The target is the bacterial small ribosomal subunit protein uS15.

Target sequence: MAISQERKNEIIQEYRTHDKDTGSPEVQVAVLTAEITALNEHLREHHKDHHSRRGLLKMVGRRRHLLNYLRRKDIQRYRNLIKSLGIRR

Starting antibody Fv, with each chain numbered sequentially: VH: QVQLVQSGAEVKKPGASVKVSCKASGYTRKNYQAHWVRQAPGQGLEWIGYINMLLGISYYNQKFKNRVTMTRDTSTSTAYMELSRLRSEDTAVYYCAREPAPIRTPPGGMDIWGQGTTLTVSS VL: DIQMTQSPSSLSASVGDRVTITCKASQSVTEDGDTDLNWYQQKPGKAPKLLIYAASNLQSGVPSRFSGSGSGTDFTLTISPVQAEDFATYYCQQDYDADYTFGAGTKLELK

Predicted structure:
């Protein structure tokens, strides 16, 4: 389930690393996190929607890849991001 | 200056539910975690969980996860905690607290607390 | 869950004393140079107040007589010199794990 463009823009504004940021790992992970949250809520009510479940798994994988990339590139940005999102393994 | 203002005291019977509100005023950005922490009479602090006010992500202390629901209303900057199937041991003061969620600076703990909401659960 | 053990559970002090309160975590709360340990003060009938975050950083508006130190599993809050307004209960709290936990508290009483 996709989030609205208005909500996506709000999230992008809050997770920009600088004023010109259009696609940093922070922005991408924040948007994915909101999309994953919305899709999980959808799937709690629509247990048999296998297409959406496959989409969820792809988004979770993409978020993990971005987080791993950020951790290798800049550990402090990684820690700040996961704390900000409330993501703990 | 930001303040967290909670709803008033509640008296409930065992088995009922309670919903406590926490409204931010004097307000800044939505990117923070709203935590809920309770304190039974004469006891220490017990963390219940949080909700991210921007993203809607919530996480509950395992002790409460089957009885607690945290929601928020972004238009009013209000967080809610609902606790169901109340028992007498749920009698406590319930606090909400803000933990800022910055990405450019280190995080800094729960820096602003509400005044507390007293819940009494008795027959 | 990470258990936080505070000691002592209570202590008495006079105005002007140096007071040390300890907090021990059941596992390290330090990772990659960052320590996820906070200290709060609570007076009767009031909400807790953040004093120290990240083990040693003084929260804005908190007097410099409060200081925090430690890493890994062992932490200290020091108050020197103790003032009349410092008689309260002090809590450590870890935010390393998503399951936040508090110590049981240390009550500082006037001697």

Every structure and binding outcome here comes from computation rather than experiment.

## Candidate 1: heavy I57N and I103Y

The predicted effect of heavy I57N with heavy I103Y was that binding got neither stronger nor weaker. Heavy N57 still rested on target T33 and added a hydrogen bond to the backbone of target L85. Heavy I103 had packed against target Y15, T17 and E26; the tyrosine left T17, reached L81 and hydrogen-bonded to E26. Losses elsewhere, including heavy L54's contact with target Y15, may have offset these gains. The starting design remained the baseline.

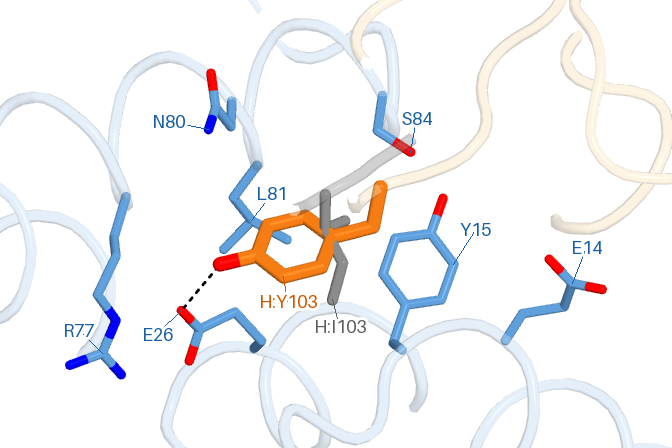
Heavy I103Y near target Y15, E26, N80 and L81, with the old side chain gray, the new one orange and target residues blue. Dashes in these pictures mark polar contacts in a single prediction; only those that persist from model to model count as bonds in the text.

## Candidate 2: heavy T105G

The heavy T105G variant's predicted affinity was maintained. This CDR-H3 position only grazed target N80, as either threonine or glycine, so removing the side chain probably took little from the interface. The change was not kept.

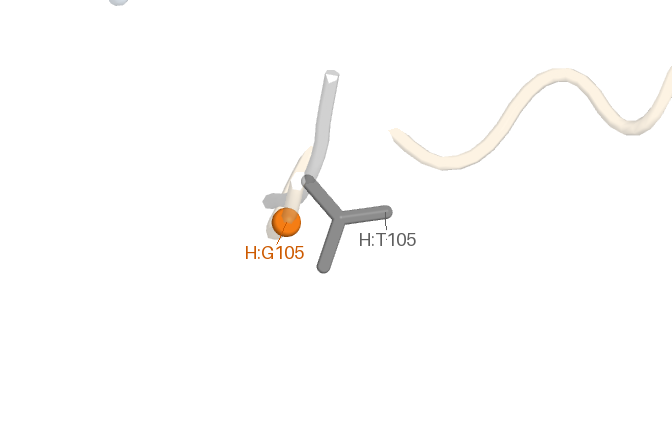
Heavy T105G, with no target residue close enough to be drawn.

## Candidate 3: heavy T105S

The computed binding verdict on heavy T105S was steady. Serine keeps threonine's hydroxyl but lacks its methyl group, and it made the same glancing contact with target N80. Together with the glycine result, this suggested that neither group mattered much. The baseline stood.

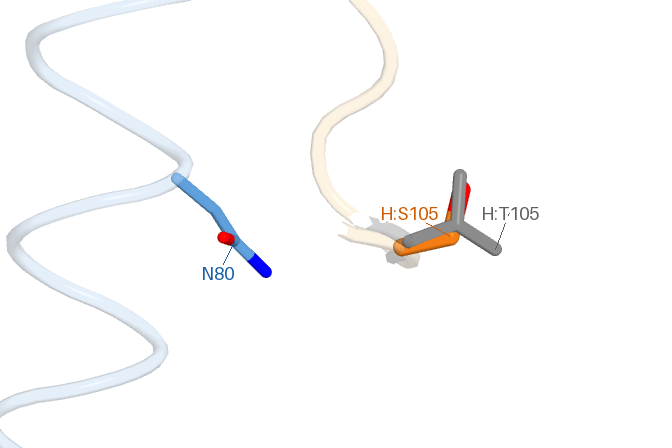
Heavy T105S beside target N80.

## Candidate 4: heavy R29E and I103Q

Together, heavy R29E and I103Q were predicted to make binding weaker. In CDR-H1, heavy R29 had formed a salt bridge with target E14, and glutamate put two negative charges side by side instead. Heavy Q103 found no lasting contact, giving up the isoleucine's packing on target Y15, T17 and E26 and its backbone hydrogen bond to target N80. Either loss could explain the decline, and both changes were dropped.

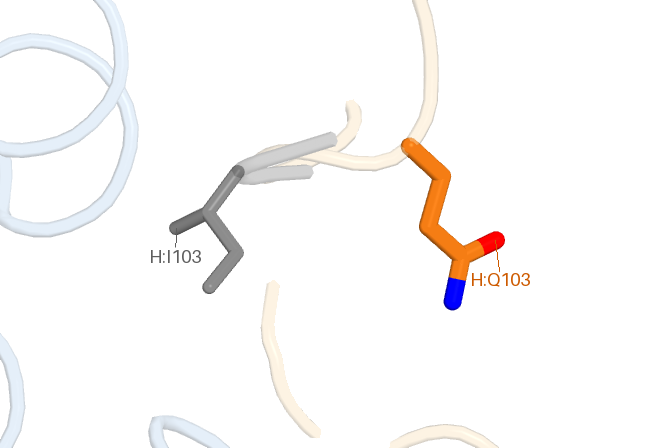
Heavy I103Q, with the old binder laid onto the new pose and no target residue close enough to be drawn.

## Candidate 5: light D36S and A98S

With light D36S and A98S, modelled affinity held level. Light S36 lost the aspartate's salt bridges to target R79 and K83, and light S98 only brushed target R88, where alanine had packed. However, target K83 gained a salt bridge with heavy E99 and a hydrogen bond from light Y100, which may have compensated. Neither change was carried forward.

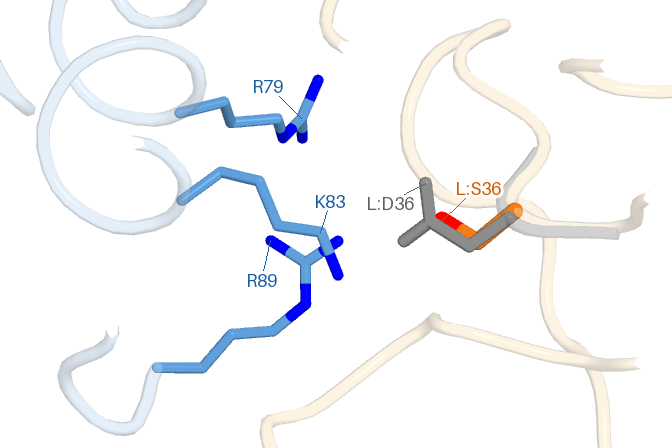
Light D36S near target R79, K83 and R89.

## Candidate 6: heavy N31R and L54H

For heavy N31R with L54H, the predicted verdict was worsened binding. Heavy R31 stayed against target Y15 and gained a salt bridge with target E14. In CDR-H2, heavy L54 had spread across target E10, I11, E14 and Y15, but histidine packed only against E14. Losing that nonpolar cover may have outweighed the new charge pair, though the changes were not separated. The baseline was retained.

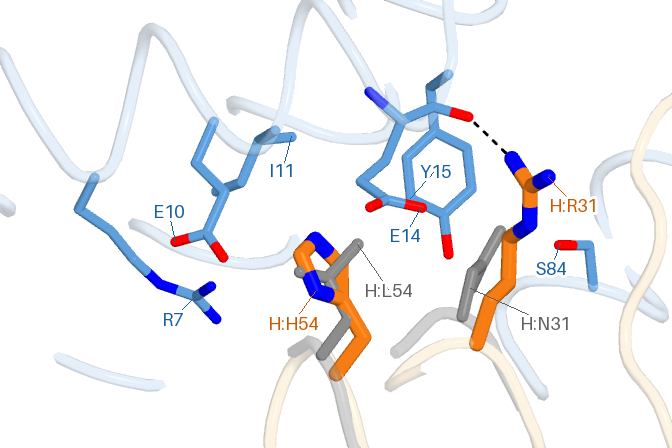
Heavy L54H and N31R near target R7, E10, I11, E14 and Y15.

## Candidate 7: heavy R104S

Heavy R104S was expected to leave binding about as strong as before. The arginine had lain along target T17 and H18 and hydrogen-bonded to the T17 backbone, whereas serine merely skimmed target N80. The contacts with this target loop therefore seemed dispensable, although the baseline kept its arginine.

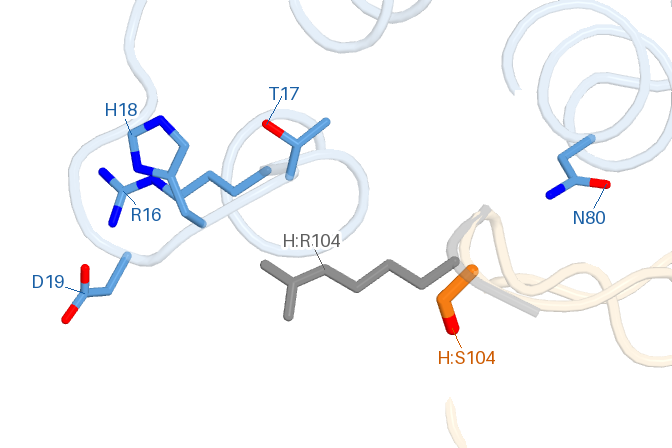
Heavy R104S near target T17, H18 and N80.

## Candidate 8: heavy N31Q and N52R

The predicted affinity of the heavy N31Q and N52R variant decreased sharply. Heavy position 31 exchanged its contacts with target Y15 for contacts with target E14. Heavy N52 had hydrogen-bonded to the backbone of target S84; arginine engaged target L85 and G86 instead, and heavy Q33 also lost its bond to S84. A long, charged side chain may have fitted poorly here, but neither change could be blamed alone. Both were discarded.

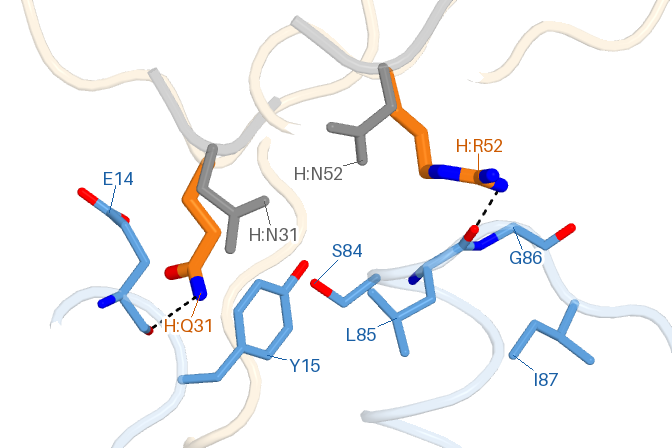
Heavy N31Q and N52R near target E14, Y15, S84, L85 and G86.

## Candidate 9: heavy K30L

The verdict for heavy K30L was no real shift in computed binding. Leucine could not keep the lysine's salt bridge with target E10, and neighbouring heavy N31 let go of target Y15. Meanwhile, heavy N52 gained a hydrogen bond to the backbone of target L85. Either that compensated or the lost contacts were worth little. The baseline did not change.

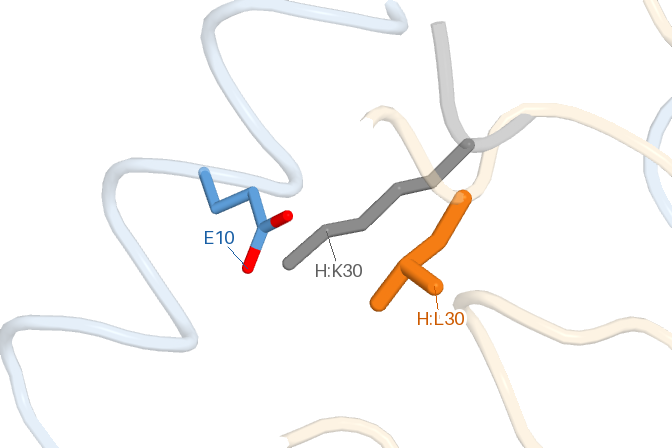
Heavy K30L beside target E10.

## Candidate 10: heavy N31K

The predicted effect of heavy N31K was stronger binding. Asparagine had packed against and hydrogen-bonded to target Y15. Lysine lay across both target E14 and Y15 and bonded to the E14 backbone, while heavy N52 gained a bond to the backbone of target L85. A long, positively charged side chain plausibly suited this acidic stretch of helix. Arginine and glutamine had also reached E14, but their companion changes may have masked any benefit. This candidate became the baseline.

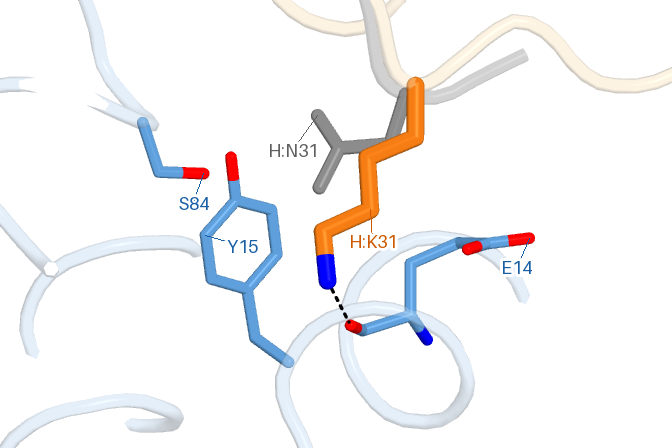
Heavy N31K near target E14, Y15 and S84.

## Candidate 11: heavy N52S

The heavy N52S variant's expected affinity stayed about the same. The shorter serine gave up the asparagine's hydrogen bonds to the backbone of target S84 and L85, while heavy R104 gained one to the backbone of target R16. Polar groups can also bond to water, so the lost bonds may have offered little net benefit. Asparagine stayed in the baseline.

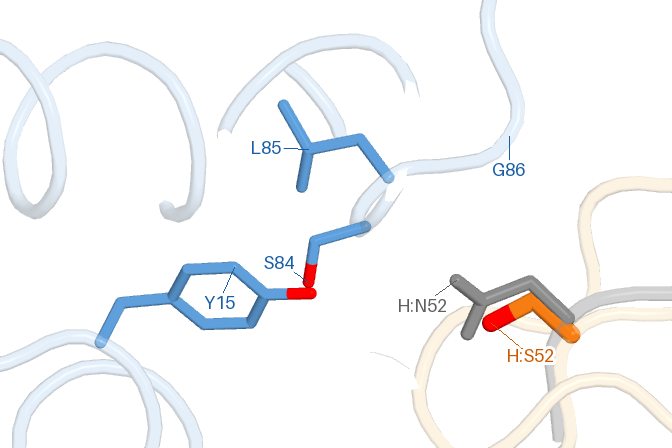
Heavy N52S near target Y15, S84, L85 and G86.

## Candidate 12: heavy L54W and light D34N

On heavy L54W with light D34N, the modelled verdict was that binding worsened. Like histidine earlier, tryptophan kept only target E14 from the leucine's broad footprint. Nearby, heavy K30 lost its salt bridge to target E10 and heavy K31 came away from target Y15, suggesting that the large ring disturbed its neighbours. Light N34 still leaned on target R79 but lost the salt bridge to it and the hydrogen bond to target Q76. The pair was set aside.

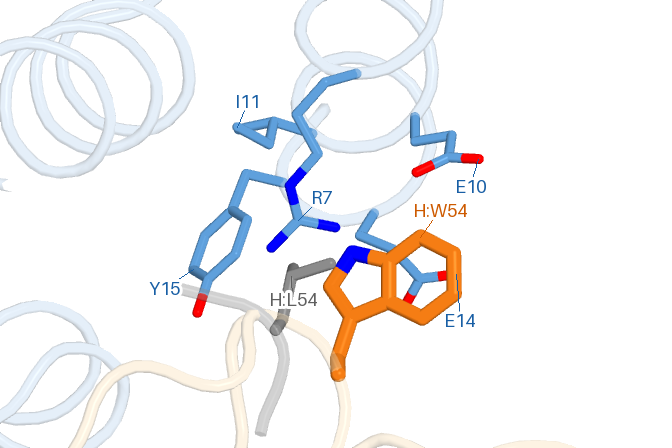
Heavy L54W near target R7, E10, I11, E14 and Y15.

## Candidate 13: heavy I57V

Heavy I57V was predicted to make binding stronger. Isoleucine had packed against target T33, whereas valine, one carbon smaller, only lightly touched that residue and its surroundings. The gains appeared elsewhere: heavy L55 packed against target Y15, and heavy R104 bonded to the backbone of target R16. Trimming the side chain may have let CDR-H2 settle, but valine's own contacts did not explain the result. The change joined heavy N31K in the baseline.

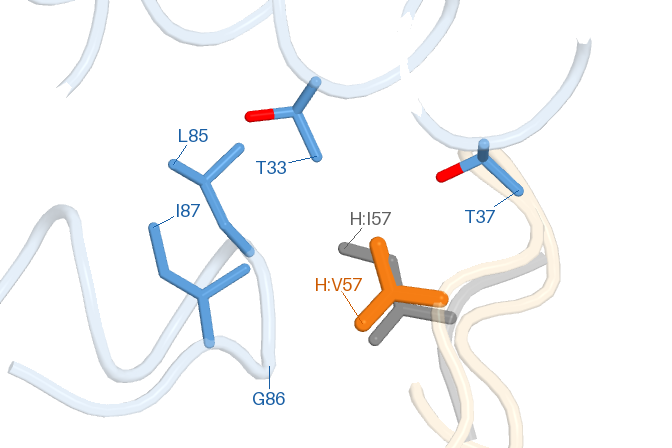
Heavy I57V near target T33, T37, L85, G86 and I87.

## Candidate 14: heavy P102T

The heavy P102T variant's computed affinity decreased. Both residues made only marginal contact with target N80 and S84, so direct contacts offered no explanation. Elsewhere the shifts were mixed: heavy I103 reached target L81, for example, while heavy N52 lost its bond to target L85. Proline restricts the backbone and may have held CDR-H3 in a useful shape. It was retained.

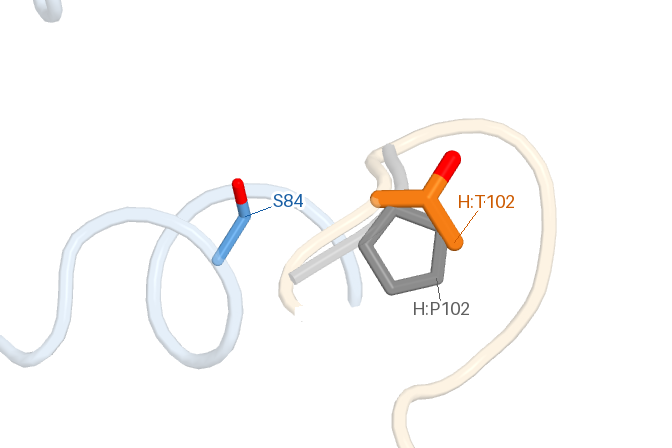
Heavy P102T beside target S84.

## Candidate 15: heavy K30R

For heavy K30R, the predicted binding verdict was unchanged. Arginine formed a salt bridge with target E10 just as lysine had, consistent with one long, positive side chain standing in for another. The baseline kept lysine.

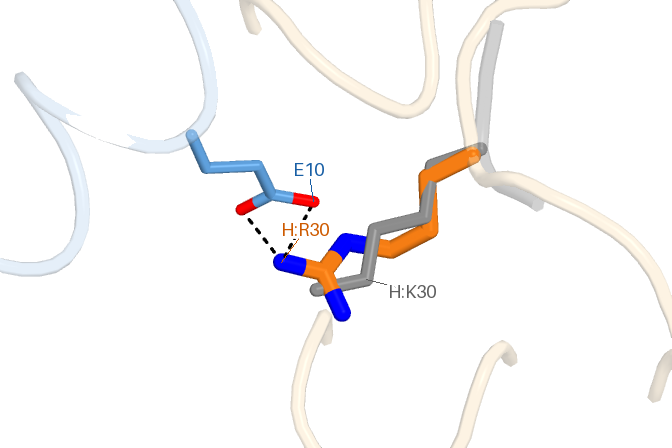
Heavy K30R beside target E10.

## Candidate 16: heavy L55I and G56A

The expected effect of heavy L55I with G56A was neither tighter nor looser binding. Heavy I55 preserved the packing on target I11, Y15 and L85, extended it to target T33 and A34, and bonded through its backbone to target R7. Heavy A56, like the glycine, hardly met the target. The broader contact brought no evident advantage, and neither change was adopted.

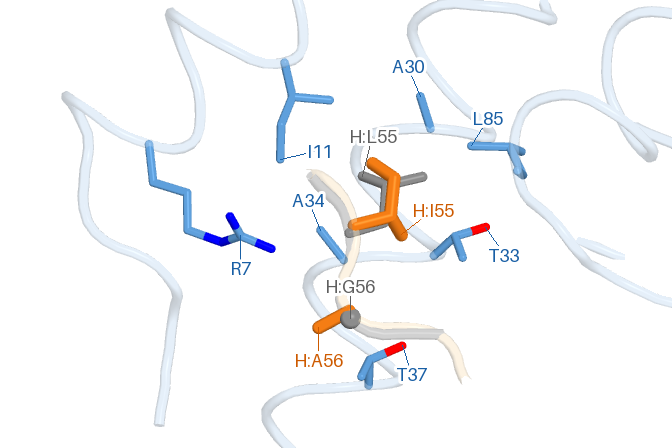
Heavy L55I and G56A near target R7, I11, T33, A34, T37 and L85.

## Candidate 17: heavy N52H and light D32Y

With heavy N52H and light D32Y, predicted affinity increased. Heavy H52 kept the hydrogen bond to the backbone of target S84, added one to target Y15, and packed against target L85 instead of bonding to it. In CDR-L1, light D32 had scarcely reached target I75 and R79, whereas tyrosine rested against both. Each ring plausibly covered surface that the smaller residue had left open, so the credit belonged to the pair. Both entered the baseline.

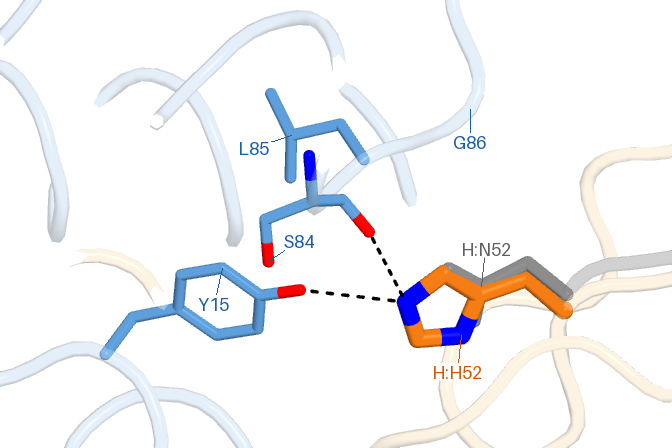
Heavy N52H near target Y15, S84, L85 and G86.

## Candidate 18: light D34N

The computed verdict on light D34N was steady binding. Asparagine lost the salt bridge to target R79 but still packed against it and hydrogen-bonded to target Q76. The charge thus seemed dispensable, which pointed to heavy L54W as the likelier problem in candidate 12, although the baseline had changed since then. Light D34N was not kept.

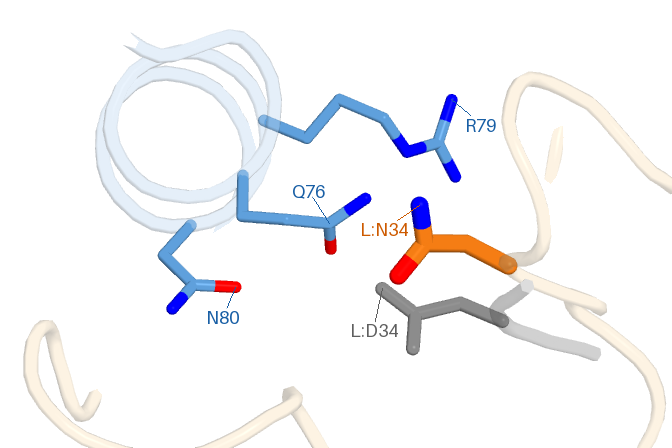
Light D34N near target Q76, R79 and N80.

## What the target wants from a binder

The best design was candidate 17, carrying heavy N31K, N52H and I57V with light D32Y. Its predicted binding was far better than the starting design's, and its interface was modelled with confidence.

Final sequence: VH: QVQLVQSGAEVKKPGASVKVSCKASGYTRKKYQAHWVRQAPGQGLEWIGYIHMLLGVSYYNQKFKNRVTMTRDTSTSTAYMELSRLRSEDTAVYYCAREPAPIRTPPGGMDIWGQGTTLTVSS VL: DIQMTQSPSSLSASVGDRVTITCKASQSVTEYGDTDLNWYQQKPGKAPKLLIYAASNLQSGVPSRFSGSGSGTDFTLTISPVQAEDFATYYCQQDYDADYTFGAGTKLELK

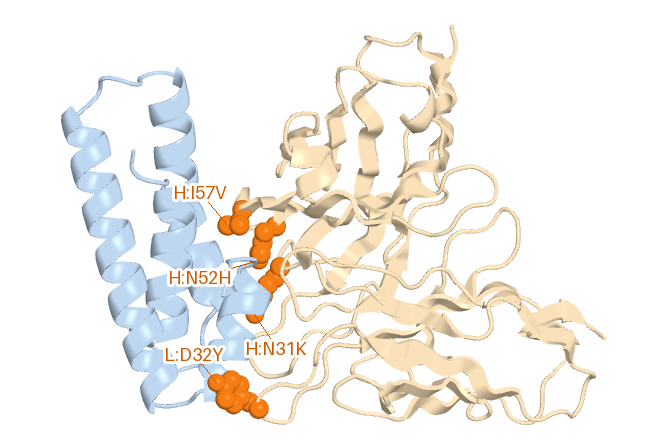
The final complex, with the target pale blue, the binder pale orange and side chains that differ from the start as orange spheres.

Along the target helix bearing E10, I11, E14 and Y15, the predictions favored lysine at heavy 31 and aliphatic packing from heavy L54 and L55, with isoleucine tolerated at 55. Heavy R29 supplied a complementary charge, and heavy I103 also covered target Y15. Valine was preferred to isoleucine at heavy 57, and proline to threonine at heavy 102, despite little direct contact.

Across target I75 to L85, the predictions favored histidine at heavy 52 together with tyrosine at light 32. Acidic light-chain residues faced target R79, K83 and R89, although the charge at light 34 or 36 could be spared, as could that at heavy 30 or 104. Heavy 105 tolerated smaller residues.

Besides threonine at heavy 102, the predictions argued against an acid at heavy 29, glutamine at heavy 31 or 103, arginine at heavy 52, and histidine or tryptophan at heavy 54. Those further warnings are less certain, because each came from a pair of changes.